Designing a nanobody against a bacterial four-helix bundle protein

The site on this bacterial four-helix bundle protein posed a problem of mixed chemistry. Flexible, positively charged arginine and lysine side chains lay beside hydrophobic patches and exposed backbone, so a binder had to compensate for displacing water from polar groups while fitting closely against nonpolar ones. All structures and binding outcomes described here were predicted by computation, and none came from an experiment.

Target sequence: MGNFKDLKAWQHARKLAILSKGAIACLPESERYALADQWRRAAYSVALNIAEGASRRGIKDFRKYLDIARSSLHEVEAILDLVAALDYFRPEDLAQIHAVRQECARTVYGLLRRLPDGPRQPGR

Starting nanobody sequence: QVQLQESGGGLVQAGGSLRLSCAASGSSIFIYEMGWYRQAPGKQRELVAHSIMFDDINYADSVKGRFTISRDNAKNTVYLQMNSLKPEDTAVYYCNADDLEEDDPDYDYWGQGTQVTVSS

A model of the two together, with the target as the first chain:
Amino acid sequence: MGNFKDLKAWQHARKLAILSKGAIACLPESERYALADQWRRAAYSVALNIAEGASRRGIKDFRKYLDIARSSLHEVEAILDLVAALDYFRPEDLAQIHAVRQECARTVYGLLRRLPDGPRQPGR
Amino acid sequence: QVQLQESGGGLVQAGGSLRLSCAASGSSIFIYEMGWYRQAPGKQRELVAHSIMFDDINYADSVKGRFTISRDNAKNTVYLQMNSLKPEDTAVYYCNADDLEEDDPDYDYWGQGTQVTVSS
Repeated sequence: MGNFKDLKAWQHARKLAILSKGAIACLPESERYALADQWRRAAYSVALNIAEGASRRGIKDFRKYLDIARSSLHEVEAILDLVAALDYFRPEDLAQIHAVRQECARTVYGLLRRLPDGPRQPGR
Repeated sequence: QVQLQESGGGLVQAGGSLRLSCAASGSSIFIYEMGWYRQAPGKQRELVAHSIMFDDINYADSVKGRFTISRDNAKNTVYLQMNSLKPEDTAVYYCNADDLEEDDPDYDYWGQGTQVTVSS
């Protein structure tokens, strides 16, 4: 049974969530219900939406969930910029997360580019 | 990396039918745009049919209504059902797997081909 676990996008999203959990644990207590919460929600949203879309029975539905995942990847990017600007992390502490986010975004974009957003035309 | 092996070709009378199979190993076909192409002697390879993950099907005009692409993810296999065959369908048929997530020709894989010959 081919499923979402075969997708590189999901494998990257899974790793992004794991790395994010570790980094979130390093945030100050003052951020527990602020940036930490937003970061956790965004990172989990990437993985869960890729998985949900891949188990759907249509390309149109898959595209919808991939769009949500893409938006969450942009949110993670913004959060990474914020936590660096707030001096919560040294650049080397975020390098792996940035790389994994970028690979996830690249593969999600790859999928979106290949999936049509309307009815398939015959003979293409 | 995926390896593709076509089978099911042969000699058939015009009006007949054949079913081609493309067995994949090394990777799941779920993550690929799977396709059938054909090449007649002295001609360029041309698209016959494509399938994306969820039964999204695209056909060359010359085969519409006669050929059907399908896939069986559990068997990791793609099929081309060819009905109402014509002599102009004579060609080597190739299975193709093009990685949906990668935009790089190094992730575009081909089988060795299977000969289909349609006699009048």

Residues are numbered sequentially along each chain, not by an antibody convention. Of the nanobody's three binding loops, CDR1 initially lay against target D6 and L7, CDR2 against target I59 and F62, and the acidic CDR3 among target K8, R106, R113 and R114. Each variant was made from, and compared with, the best nanobody so far, called the parent.

1. E101R had a strongly negative predicted effect. In the parent, E101 of CDR3 rested against target L7, K8, T107 and L111 and hydrogen-bonded to the backbone of K8 and A9. The variant could not be placed reliably on the target. Arginine is longer and donates hydrogen bonds where glutamate accepts them, so it probably could not serve this backbone site.

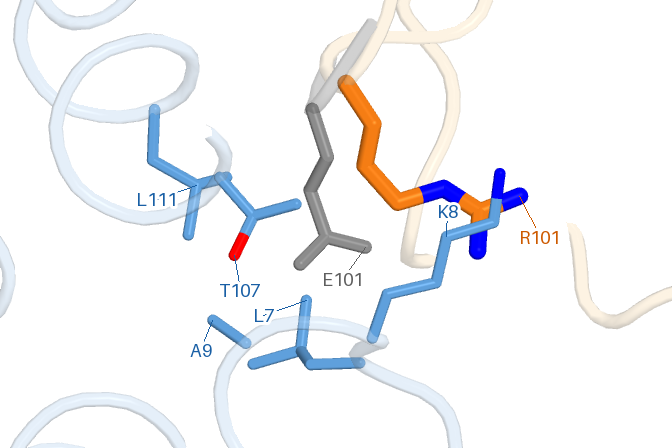
E101R laid onto the parent's pose near target L7, K8 and A9, with the old side chain gray, the new one orange and target residues blue. Each close-up shows one of several predicted models, with close polar atoms joined by dashes; the text goes by what most predictions agree on, which may be fewer bonds.

2. D56Y was expected to give a stronger binder, and this variant became the parent. The CDR2 aspartate had lacked a steady partner, whereas tyrosine reached target I59, P116 and R120, suggesting that its ring supplied useful nonpolar surface. The pose also shifted, bringing binder I52 against target P116 and breaking the salt bridge from binder E33 to target R114.

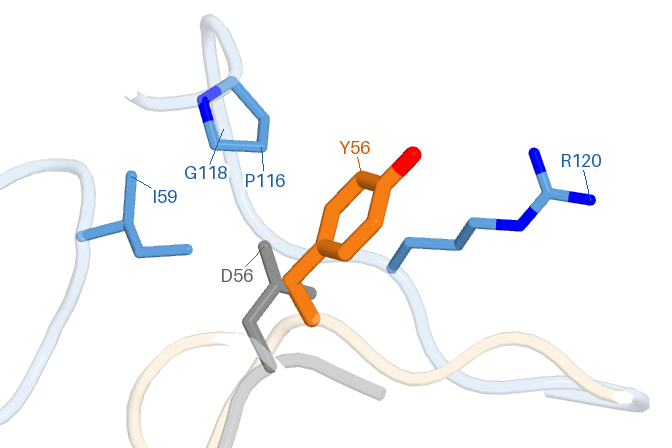
D56Y with target I59, P116, G118 and R120.

3. M53Y, F54S and D99Q together had a negative predicted effect. Y53 still met target I59 and F62, but S54 lost the phenylalanine's contacts with target R57 and G58. Q99 kept a backbone hydrogen bond to target R114 while giving up the salt bridge to K8. Either loss could have mattered, as could an accompanying shift in pose.

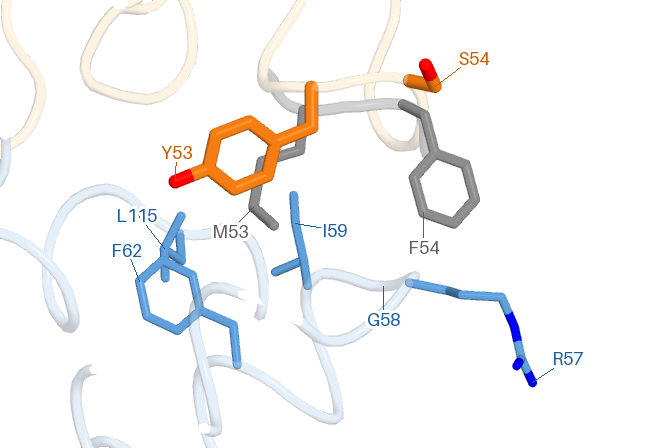
M53Y and F54S with target R57, G58, I59 and F62.

4. The variant carrying N58T, D98T and E101F was expected to be a much weaker binder, and its position on the target was uncertain. N58 had only grazed target R120, but D98 had formed a salt bridge with target R114. Phenylalanine could not reproduce the side-chain hydrogen bonds of E101, a plausible cause given variant 1, though not isolated here.

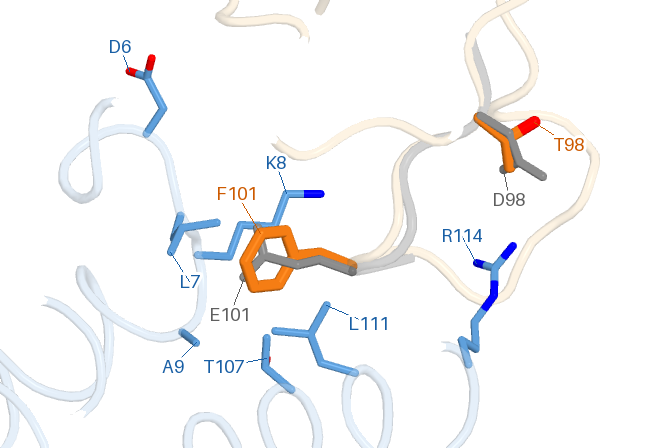
E101F and D98T laid onto the parent's pose near target K8, A9, L111 and R114.

5. For E33D, D98G and D103P, the predicted effect was positive, and all three were carried forward. Position 33 had no steady contact before or after. D98 and D103 surrendered their salt bridges to target arginines, but in a shifted pose P103 lay against target R106, Y109 and G110, with a backbone hydrogen bond to R113. A close fit against this helix may have outweighed the lost charge pairs, although no single mutation could be credited.

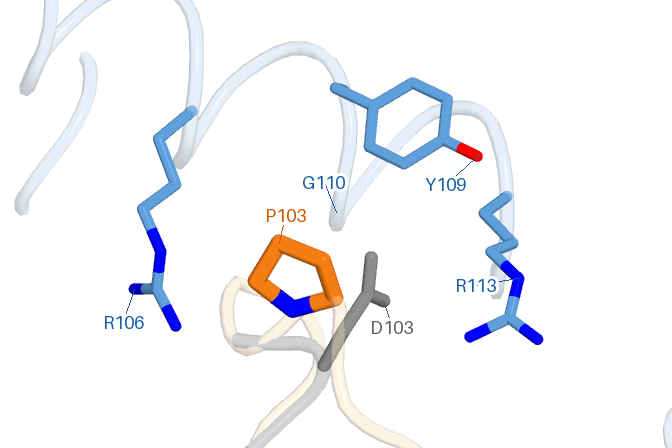
D103P with target R106, Y109, G110 and R113, the old binder laid onto the new pose.

6. Combining I31M, F54Y and P105Y was expected to give a weaker binder. M31 exchanged target D6 for F62 and L111, and Y105 gained a backbone hydrogen bond to target R114. However, F54 had covered a patch including target A54, G58, I59 and F62, whereas Y54 instead hydrogen-bonded to the backbone of target G2. The lost packing may have cost more than the new contacts returned.

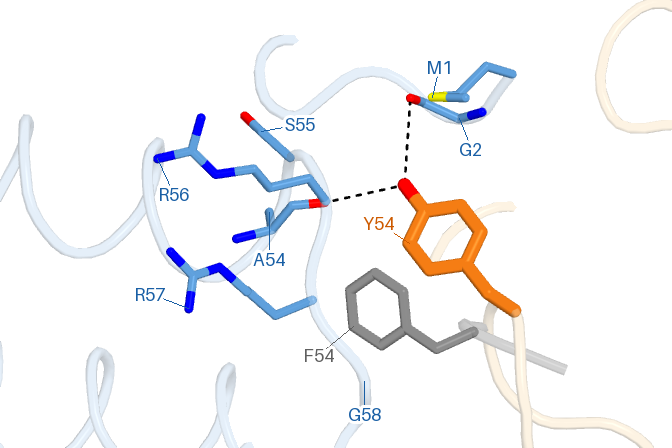
F54Y with target G2, A54, S55 and G58.

7. I31S, I52M and D108Q had a positive predicted effect and together defined the next parent. The small S31 lost contact with target D6 and only brushed L7, while neighboring binder F30 gained contact with D6. M52 touched target P116 as isoleucine had, and position 108 still had no steady partner. These contacts did not clearly explain the gain.

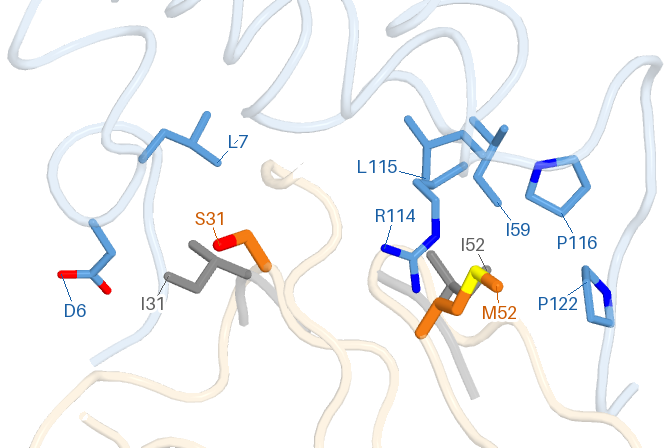
I52M and I31S with target D6, L7 and P116.

8. Y107F left predicted binding essentially unchanged, and the parent was retained. Neither ring at this CDR3 position made steady contact with the target, so the hydroxyl group apparently contributed little to the interface.

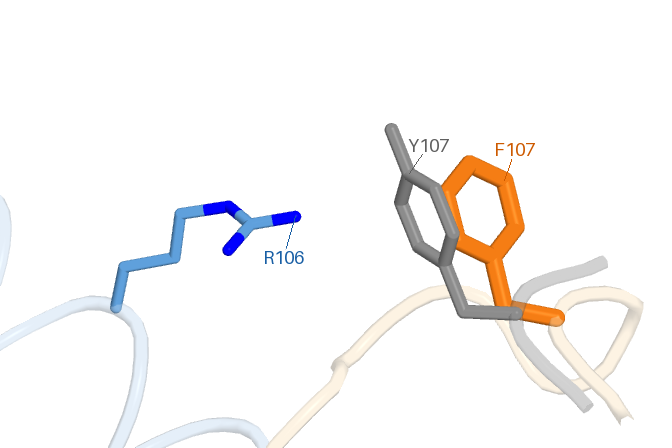
Y107F with target R106.

9. With F54Y, L100F and E101Q, the predicted effect was strongly negative. No dependable pose emerged. The mutations altered the ring lying on target I59 and F62, enlarged the leucine beside target R114, and neutralized the carboxylate bound to the backbone of target K8 and A9. Glutamine resembles glutamate in shape but accepts hydrogen bonds less strongly; its share of the outcome remained unresolved.

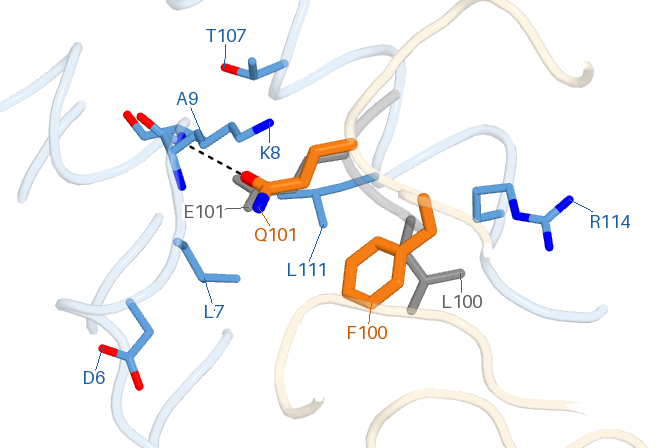
E101Q and L100F with target K8, A9, L111 and R114.

10. L100D alone was expected to produce a much weaker binder. Aspartate preserved both the backbone-to-backbone hydrogen bond with target L111 and the contact with target R114, and binder E101 even gained a salt bridge to target K8. The contacts therefore did not account for the result. One possibility was the cost of stripping water from a carboxylate in a space that suited leucine.

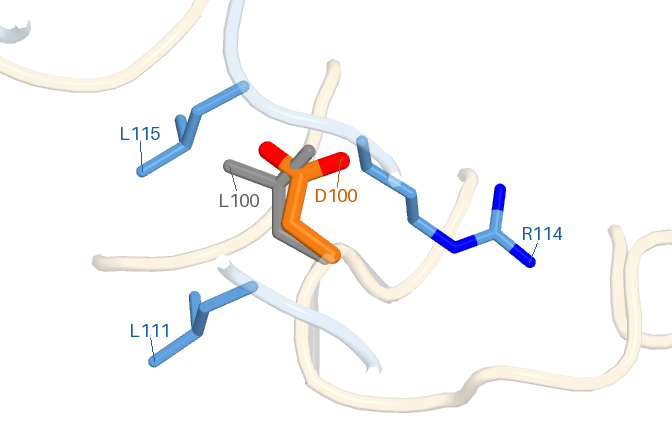
L100D with target L111, R114 and L115.

11. I57F, G98H and L100T gave a negative predicted effect. F57 extended from target G123 to R124, H98 hydrogen-bonded to target R114, and T100 retained the leucine's partners. Binder D99 and E102, however, lost their backbone hydrogen bonds to R114, suggesting that CDR3 was less well seated.

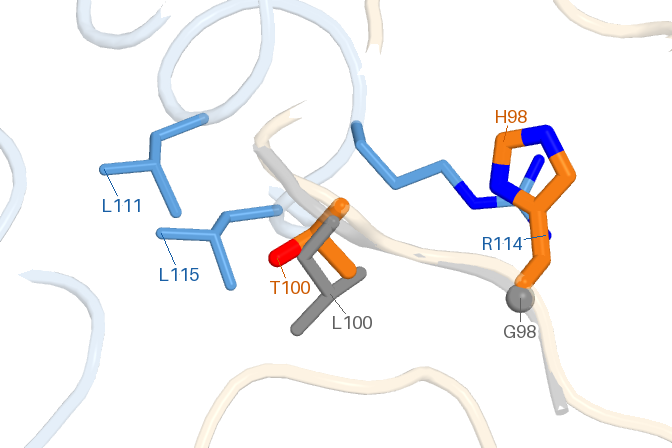
L100T and G98H with target L111, R114 and L115.

12. A much weaker binder was expected from I57V, D99F and L100Y, and modelling gave no trustworthy placement. I57 had touched target G123. In CDR3, the mutations removed the charge that paired with target K8 and introduced adjacent bulky rings beside target R114, which may have crowded the loop.

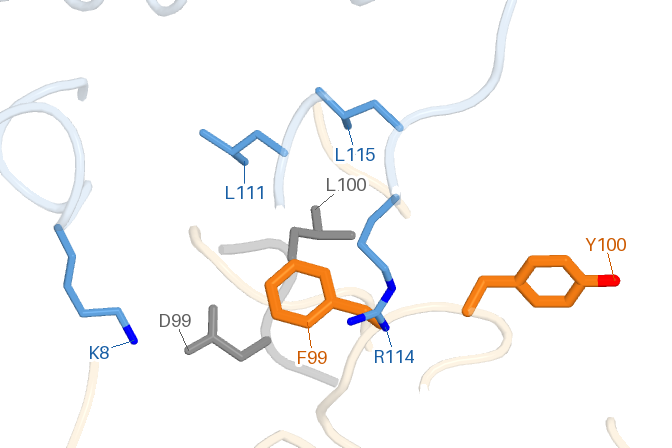
L100Y and D99F laid onto the parent's pose near target K8, L111 and R114.

13. The predicted effect of G98I was about neutral, so glycine stayed. Isoleucine rested against target R114, which glycine had scarcely reached, and binder D104 gained a backbone hydrogen bond to the same residue. The position apparently had room for a side chain without benefiting from this one.

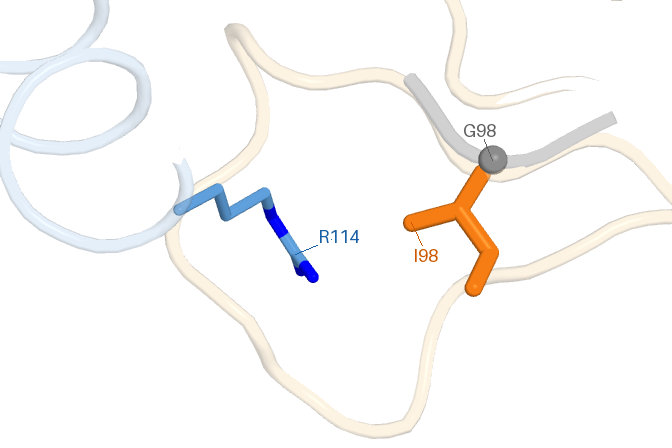
G98I with target R114.

14. F54L, Y56D and P103D had a large negative predicted effect. L54 kept target G58, I59 and F62 but lost A54. D56 traded target P116 and P122 for a salt bridge with R120, and D103 lost the proline's packing on target R106, Y109 and G110. Consistent with variants 2 and 5, added negative charge seemed a poor substitute for close packing at these positions.

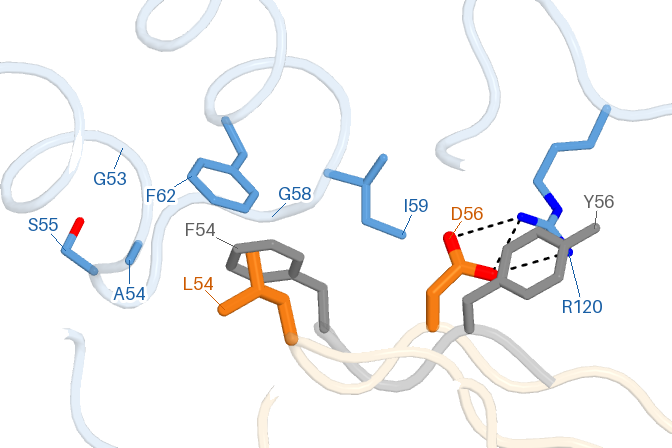
F54L and Y56D with target A54, I59, F62 and R120.

15. The combination of F30W, S31E and M52D was expected to be a far weaker binder and yielded no reliable pose. Tryptophan may have overfilled the space F30 occupied against target G2, N3, D6 and L7. E31 potentially brought like charge near target D6, while D52 replaced a nonpolar partner of target P116. These possible costs could not be separated.

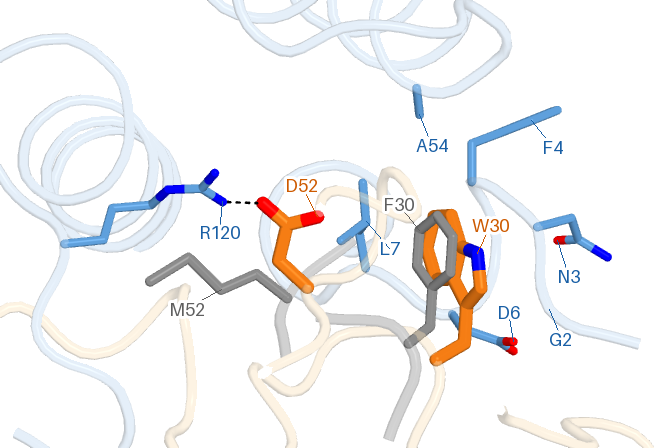
F30W and M52D laid onto the parent's pose near target G2, N3, D6, L7 and R120.

The best design overall was variant 7, carrying I31S, E33D, I52M, D56Y, D98G, D103P and D108Q. It was expected to be a much stronger binder than the starting nanobody, and its interface was modelled with confidence.

Final sequence: QVQLQESGGGLVQAGGSLRLSCAASGSSIFSYDMGWYRQAPGKQRELVAHSMMFDYINYADSVKGRFTISRDNAKNTVYLQMNSLKPEDTAVYYCNAGDLEEPDPDYQYWGQGTQVTVSS

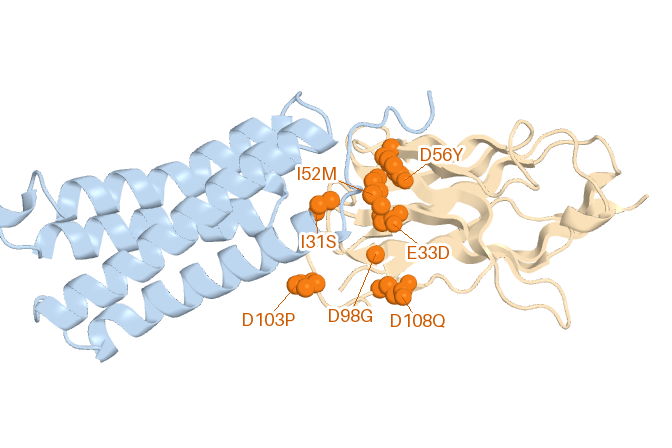
The final complex, with the target pale blue, the binder pale orange and side chains that differ from the start as orange spheres.

For this target, the predictions favored a CDR3 with glutamate at 101 to bind the backbone of target K8 and A9, and leucine at 100 beside target L111 and R114. In CDR2 they favored tyrosine at 56 against target I59 and P116. Single mutations supported each of these choices. Combined mutations pointed less directly to phenylalanine at 54 against target I59 and F62, aspartate at 99 paired with target K8, and proline at 103 against the helix around target G110. The best design also kept binder F30 on the target's amino-terminal segment and binder E102 paired with target R106.

The predictions argued against replacing binder E101, trading away the ring at 54, or introducing aromatic bulk at 99 to 101. Despite the target's many positive charges, variants that introduced aspartate at binder positions 52, 56, 100 or 103 also fared poorly. The favored interface placed acidic groups at specific polar sites and surrounded them with well-fitted nonpolar side chains.